User: Which surface of the bacterial protein YjbR does this 63-residue minibinder cover?

Target: MVTHEDVRTLALALPDTREDGPLVFSVRNGDKYKGIAWPWRERVHPRKPRVVNHDVLAVRVADLDAKELLLLSDPDTFFTEPHYDGYPAVLVRLGRVTRTALRGLLQQACAAQAPKSARGRSTRATTAAPAARRKAATRSPRT

Starting binder: MSKEEIEDIIEYIIDKLWDMAMARIAERDSTWEEMTEAMDELNEITEELFSEEFLEELEEALQ

This is the structural model for those sequences.
Amino acid sequence: MVTHEDVRTLALALPDTREDGPLVFSVRNGDKYKGIAWPWRERVHPRKPRVVNHDVLAVRVADLDAKELLLLSDPDTFFTEPHYDGYPAVLVRLGRVTRTALRGLLQQACAAQAPKSARGRSTRATTAAPAARRKAATRSPRT
Amino acid sequence: MSKEEIEDIIEYIIDKLWDMAMARIAERDSTWEEMTEAMDELNEITEELFSEEFLEELEEALQ
């Protein structure tokens, strides 16, 4: 069973990642941070706002083919819902996924969202990171 | 049109808005802030469109 602290440990161990809010993780891509994992907002009641399900993590995947392979491989652990069907992320049950599998998923999410030079291709593009300059946190009390 | 039918239509529209938001986020390769802001906005819209005040306003307009 993967705990929330396990998620934080695994995500923040990856290069150039940060936590932008409770269980919201991103990786640097140039001057921006791209989402790799975030809490799932579940539709509990059709006529009310969606609410966070703390037992499920949304994780970015490379593409819809990679998503489909995960869904077929372990449907008790990996699922989707209509609003995610065309989006390259998979919903992961933290009570089912192993730490090793989640580590691999987070590594692949970073690869999908990081700059092209970080994909391990021998291109001549050098993405020198600008001096770290953080804006004030822009988060609202609601996430 | 009945109140229930109106609410079903609103629910359908909100579902379509969620689908459109997710597609746009994917197409634009949006940041986490942009994605989160869009999702928060859709939650606010959901609350507004199912408010009793808005439903009464809409029923009155459809009479």
């Amino acid at each position: 069973m993967v705990t929330h602290e396990d998620v934080r440990t695994l995500a923040l161990a990856l290069p150039d990642t940060r936590e932008d809010g409770p269980l919201v993780f991103s990786v640097r891509n140039g001057d921006k941070y791209k989402g790799i994992a975030w809490p799932w907002r579940e539709r509990v009641h059709p006529r009310k706002p969606r609410v966070v399900n703390h037992d499920v993590l949304a994780v970015r995947v490379a593409d819809l083919d990679a998503k489909e392979l995960l869904l077929l491989s372990d449907p008790d652990t990996f699922f989707t819902e209509p609003h995610y069907d065309g989006y390259p992320a998979v919903l992961v049950r933290l009570g089912r996924v192993t730490r090793t599998a989640l580590r691999g998923l987070l590594q692949q999410a970073c690869a999908a969202q990081a700059p092209k030079s970080a994909r391990g291709r021998s291109t001549r593009a050098t993405t020198a990171a600008p001096a770290a300059r953080r804006k004030a946190a822009t988060r609202s009390p609601r996430t | 049109m009945s109140k229930e039918e109106i609410e079903d239509i609103i629910e359908y529209i909100i579902d379509k808005l969620w689908d459109m938001a997710m597609a746009r986020i994917a197409e634009r390769d949006s940041t986490w802030e942009e994605m989160t802001e869009a999702m928060d906005e859709l939650n606010e819209i959901t609350e507004e469109l199912f408010s009793e005040e808005f439903l009464e306003e809409l029923e009155e307009a459809l009479q």

Reply: Its two helices cover a patch of strands, loops and a short helix, rich in basic and aromatic side chains. The structures and every effect on binding come from computation, not measurement. Each variant is compared with the template, the best design so far.

User: Binder Glu7 forms a salt bridge with target Arg47, and binder Asn43 touches Pro49 and Arg50, hydrogen-bonding to the latter's backbone. True or false: Glu7Ser with Asn43Gln would cost binding.

Reply: True, much predicted binding is lost, and no reliable pose emerges. Serine drops the charge and glutamine may overshoot the backbone, but either could be responsible.

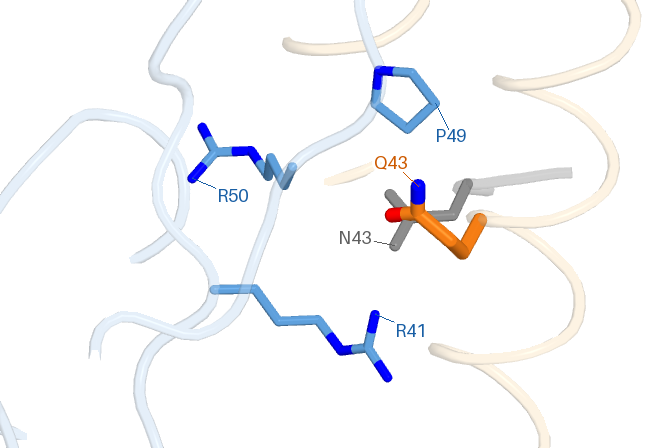
Asn43Gln near target Arg41, Pro49 and Arg50, with the old side chain gray, the new orange and target residues blue. These views use one predicted model apiece and draw its polar contacts as dashes; the text follows the consensus of the predictions, so the two can differ.

User: Binder Glu11 rests on target Pro46, Thr36 grazes Arg41, Asn43 holds Arg50's backbone, and Glu44 has no steady partner. Do Glu11Tyr, Thr36Ile, Asn43Arg and Glu44Ala together tighten or loosen the complex?

Reply: They greatly loosen the modelled complex, leaving its pose uncertain. Losing two acids and adding arginine plausibly suits this basic surface poorly.

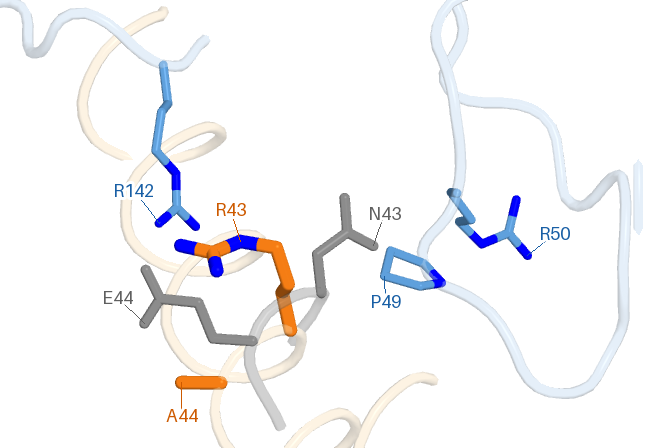
Asn43Arg and Glu44Ala near target Pro49 and Arg50.

User: Binder Glu7 and Asp8 pair with target Arg47, Ile25 touches Tyr87, and Met39 touches Arg41. After Glu7Arg, Asp8Phe, Ile25Met and Met39Arg, does binding go down?

Reply: Yes, predicted binding falls steeply, with no dependable pose. Two salt bridges go and arginines arrive near target arginines, though no single cause is isolated.

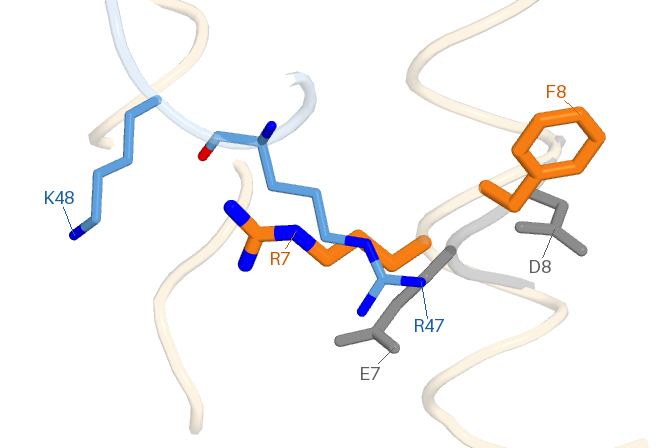
Asp8Phe and Glu7Arg beside target Arg47 and Lys48.

User: Binder Phe50 lies against target Arg47. Say whether Phe50Leu hurts or helps.

Reply: It hurts badly in the prediction, and the binder finds no convincing placement. A flat ring probably supports arginine in a way that the smaller, branched leucine cannot.

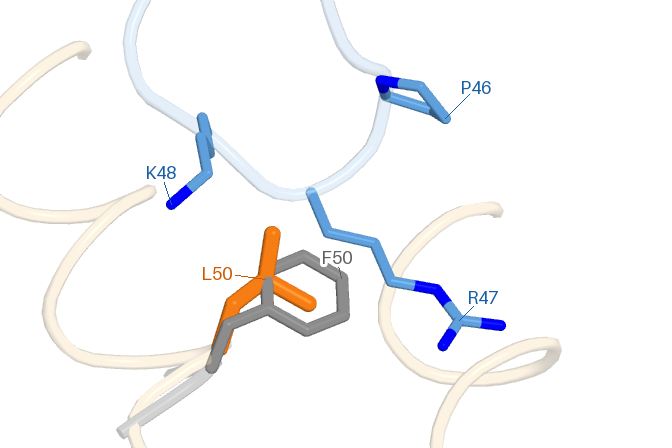
Phe50Leu beside target Pro46, Arg47 and Lys48.

User: Binder Glu48 has no steady target contact. Can you tell me whether Glu48Phe damages the interface?

Reply: No, predicted binding holds. Phenylalanine finds no lasting partner either, which probably explains the tolerance. The template keeps glutamate.

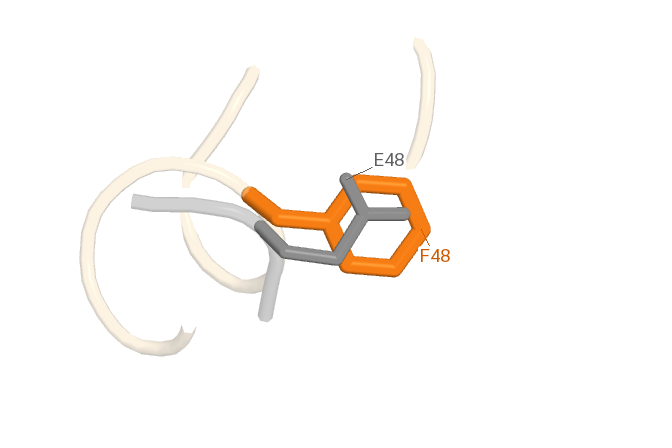
Glu48Phe, with no target residue close enough to draw.

User: Binder Met22 packs against target His83, Tyr84 and Tyr87, and Ala26 against Tyr87. Does Met22Ser with Ala26Lys improve binding, or is it a liability?

Reply: It's a large predicted liability, with no trustworthy pose. Serine likely leaves a gap among those rings, though the lysine may also contribute.

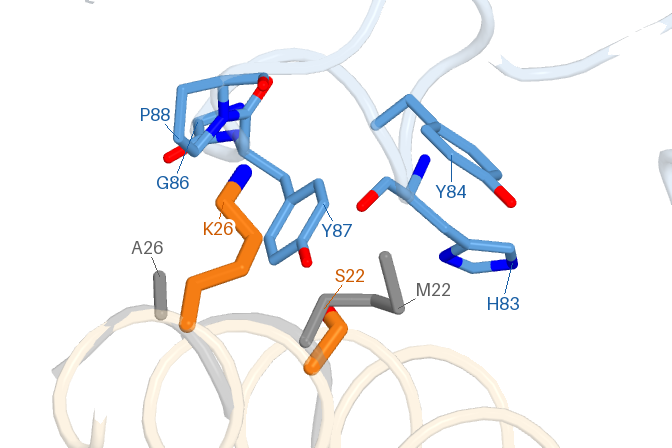
Ala26Lys and Met22Ser near target His83, Tyr84 and Tyr87.

User: Binder Met35 sits against target Trp38. True or false: Met35Phe would cost binding.

Reply: False; predicted binding is retained. Phenylalanine also meets Trp38, so either hydrophobic side chain seems to serve. Methionine stays.

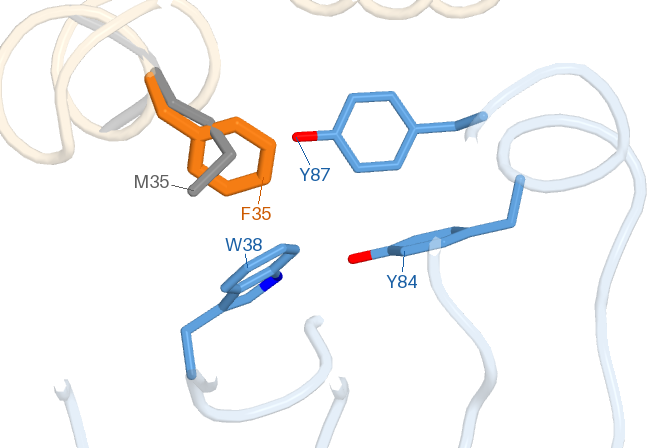
Met35Phe near target Trp38, Tyr84 and Tyr87.

User: Binder Asp15 forms a salt bridge with target Arg43 and touches His83. Does Asp15Asn tighten or loosen the complex?

Reply: Neither; the modelled complex is about as tight. Asparagine hydrogen-bonds to Arg43, and binder Trp32 gains contact with target Tyr33. A neutral polar partner appears sufficient, but the template keeps aspartate.

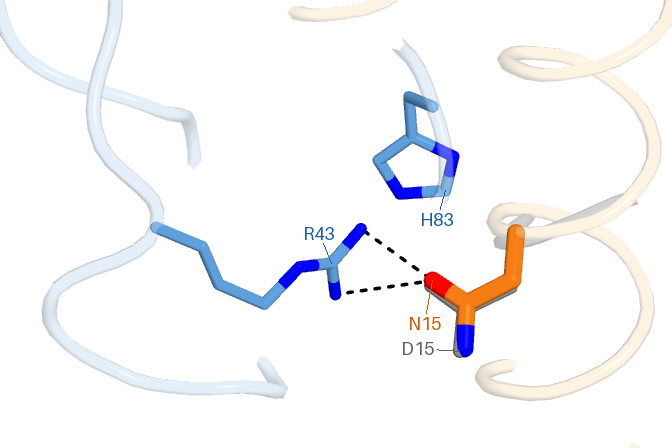
Asp15Asn beside target Arg43 and His83.

User: Binder Ala26 touches target Tyr87, and Glu33 brushes Arg18. After Ala26Glu and Glu33Gly, does binding go down?

Reply: Yes, sharply in the prediction, and the pose is unresolved. Glutamate might crowd Tyr87, or glycine might destabilize the binder's second helix.

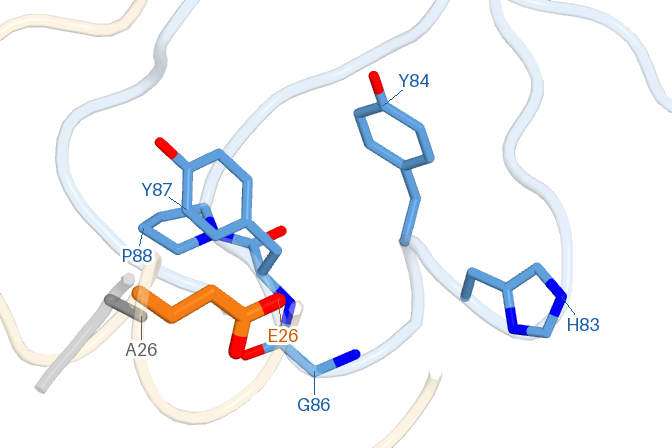
Ala26Glu near target Gly86, Tyr87 and Pro88.

User: Binder Asp40 forms a salt bridge with target Arg41. Say whether Asp40Ser hurts or helps.

Reply: It hurts predicted binding, and no clear pose remains. Uncharged serine presumably cannot replace that ion pair.

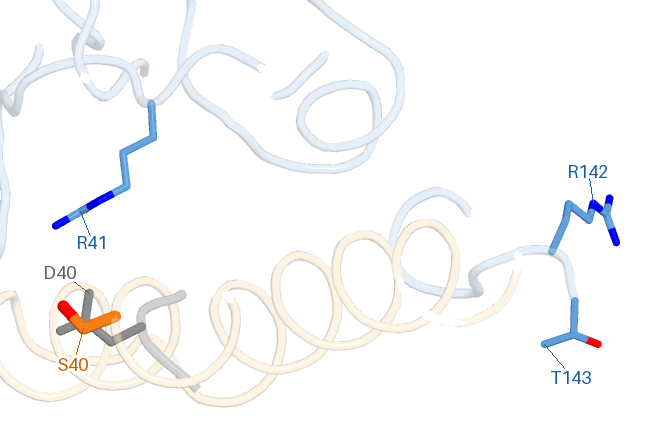
Asp40Ser near target Arg41.

User: Binder Glu11 touches target Pro46, while Trp32 packs against Val24 and Asp20, hydrogen-bonding to the latter. Do Glu11Asp and Trp32Asn damage the interface?

Reply: Yes, predicted binding suffers, and the placement is doubtful. Both side chains shrink, and asparagine offers little hydrophobic surface, so lost packing is a plausible cause.

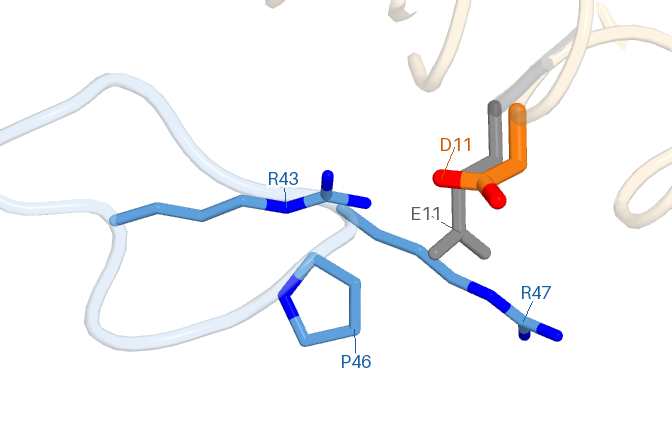
Glu11Asp near target Arg43, Pro46 and Arg47.

User: Binder Glu7 pairs with target Arg47, Asp19 hydrogen-bonds to His83, Ala26 touches Tyr87, and Met39 touches Arg41. Do Glu7Lys, Asp19Ser, Ala26Asp and Met39Gln improve binding, or are they a liability?

Reply: They greatly improve predicted binding, and all four enter the template. Ser19 packs against target His83, Asp26 against Tyr87 and Pro88, and Gln39 against Arg41. Lys7 lies against Arg47 despite their like charges, while binder Glu4 gains a salt bridge to that arginine, perhaps compensating. Binder Glu47 picks up target Pro49, and binder Asn43 loses its packing against Arg50. No one mutation can take the credit.

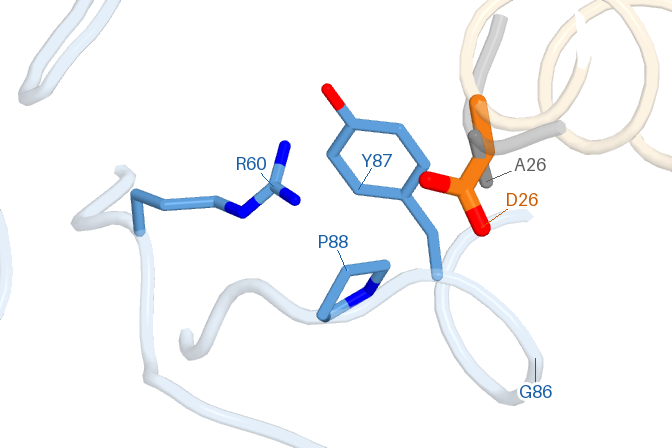
Ala26Asp near target Gly86, Tyr87 and Pro88.

User: Ser30, in the binder's loop, has no steady target contact. True or false: Ser30Leu would cost binding.

Reply: True, predicted binding drops heavily, without a reliable pose. The contacts don't explain it; serine may help shape the turn between the helices.

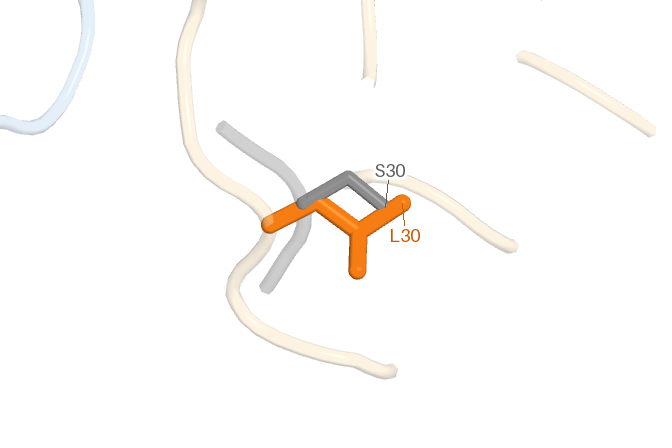
Ser30Leu, with no target residue within drawing range.

User: Binder Asp8 and Asp29 form salt bridges with target Arg47 and Lys34, respectively. Does Asp8Lys with Asp29Leu tighten or loosen the complex?

Reply: It loosens the modelled complex severely, and no pose is dependable. Both ion pairs are removed, and lysine may repel Arg47.

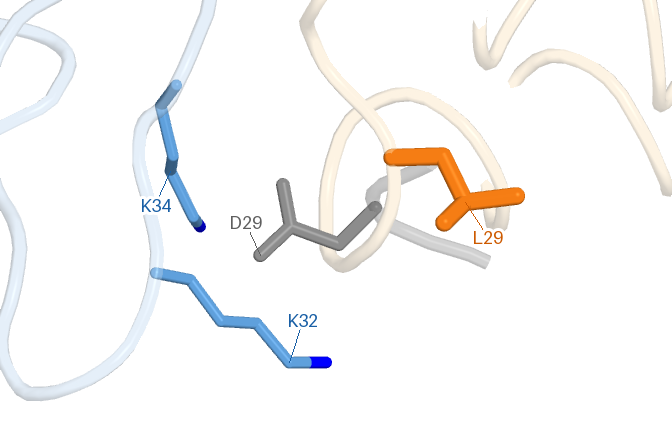
Asp29Leu near target Lys32 and Lys34.

User: Binder Lys7 lies against target Arg47, and Asp40 pairs with Arg41. After Lys7Met and Asp40Ser, does binding go down?

Reply: Yes, predicted binding falls a long way. Met7 still touches Arg47, but Ser40 has no steady partner and the pose shifts. Binder Glu11 and Tyr12 gain contacts, while Glu4 loses target Arg47, Trp18 loses Arg50 and Met22 loses His83. Asp40Ser hurt alone on the earlier template, so it probably contributes.

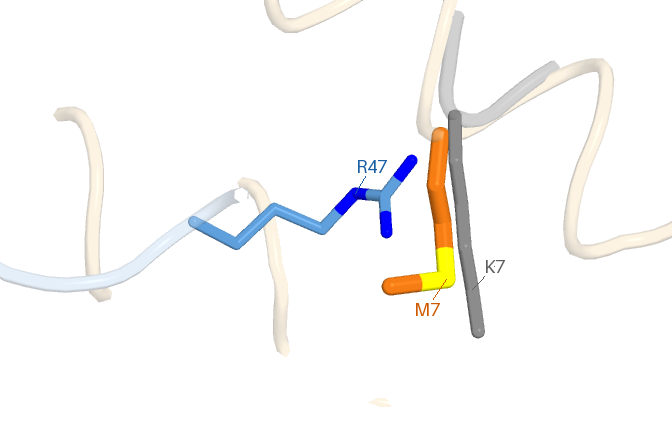
Lys7Met beside target Arg47.

User: Binder Asp29 pairs with target Lys34. Say whether Asp29His hurts or helps.

Reply: It hurts predicted binding greatly. Histidine keeps no steady target contact, suggesting that the lost negative charge matters.

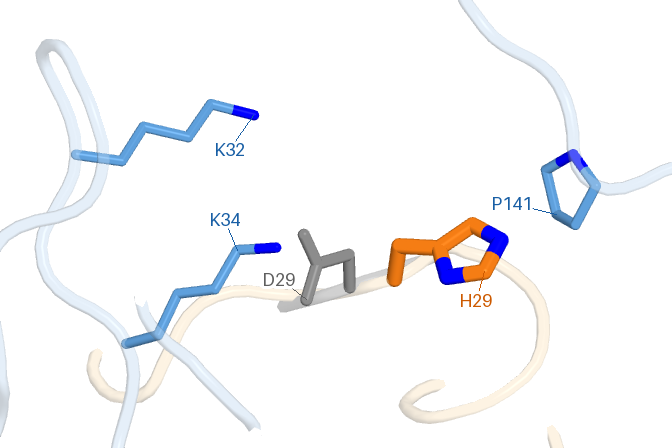
Asp29His near target Lys32 and Lys34.

User: Starting again from that salt bridge to target Lys34, would Asp29Trp damage the interface?

Reply: Yes, predicted binding suffers greatly. Tryptophan only grazes target Lys32. Binder Trp32 gains target Gly35, while binder Glu11 loses its packing against Arg47. Bulk apparently cannot substitute for the acid.

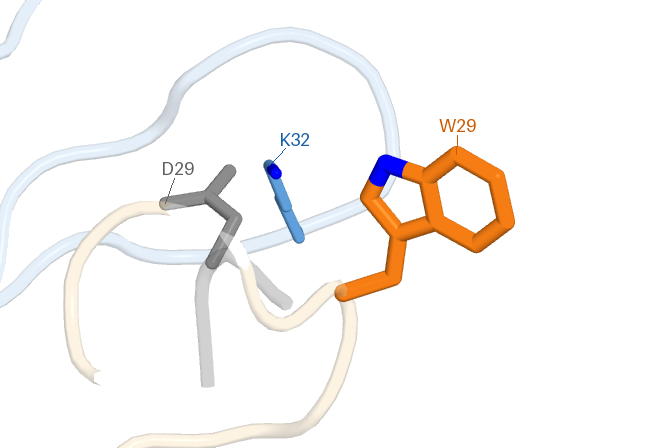
Asp29Trp near target Lys32.

User: Binder Asp8 forms a salt bridge with target Arg47. Does Asp8Glu improve binding, or is it a liability?

Reply: It improves predicted binding and joins the template. Glu8 only brushes Arg47, while binder Gln39 gains a hydrogen bond to target Arg41. Local contacts don't explain the gain, though glutamate generally suits helices better than aspartate.

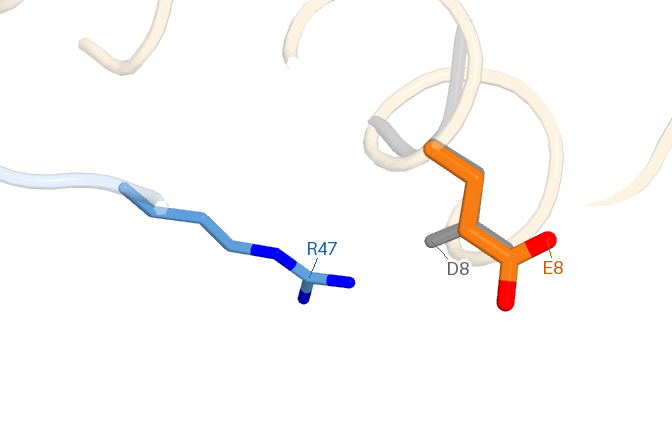
Asp8Glu beside target Arg47.

User: Binder Trp32 now packs against target Val24 and Trp38, and Thr36 grazes Arg41. True or false: Trp32Ile with Thr36Ser would cost binding.

Reply: False; predicted binding improves, and both are kept. Ile32 touches target Val24, Gly35 and Trp38, while Ser36 hydrogen-bonds to Arg41 through backbone and side chain. The smaller residues may seat the helix more closely, but their contributions aren't separated.

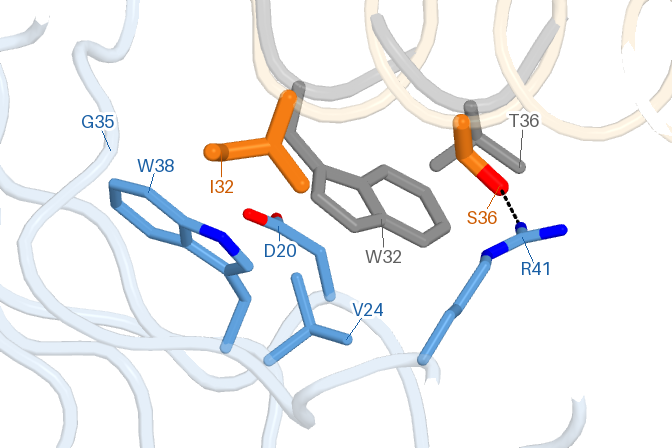
Trp32Ile and Thr36Ser near target Val24, Gly35, Trp38 and Arg41.

User: Which design is best overall?

Reply: The one carrying Glu7Lys, Asp8Glu, Asp19Ser, Ala26Asp, Trp32Ile, Thr36Ser and Met39Gln. It is predicted to bind far better than the start, with a confidently modelled interface.

Final binder: MSKEEIKEIIEYIIDKLWSMAMARIDERDSTIEEMSEAQDELNEITEELFSEEFLEELEEALQ

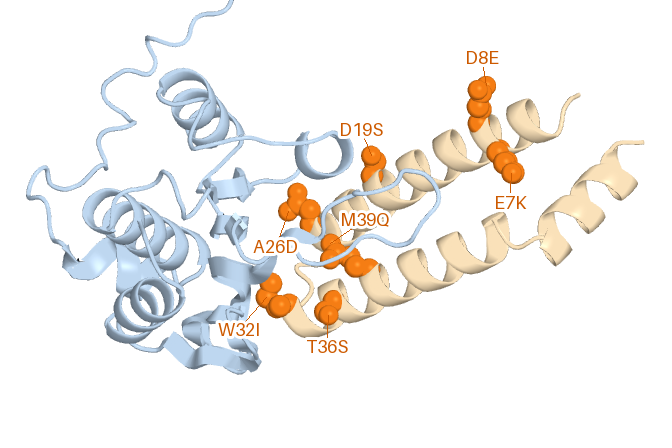
The final complex, target pale blue and binder pale orange, with mutated side chains as orange spheres.

User: What does this target want from a binder?

Reply: The predictions favor hydrophobic packing flanked by acids and polar groups. Binder Trp18 and Met22 cover target His83, with Met22 also reaching Tyr84 and Tyr87. Ile32 and Met35 cover target Trp38, and position 35 accepts phenylalanine too. Binder Phe50 seems to need its ring against target Arg47.

The best-supported acids are binder Asp29, facing target Lys34, and Asp40, facing Arg41, which binder Ser36 and Gln39 also hydrogen-bond. Binder Glu4 and Glu11 pair with target Arg47, position 8 prefers glutamate to aspartate, and position 15 can meet target Arg43 with either an acid or an amide.

The predictions argue against removing the acids at binder positions 29 and 40, or putting leucine at 30 or 50. Shrinking binder Met22 or replacing Asn43 also looks risky, though those mutations appear only alongside others.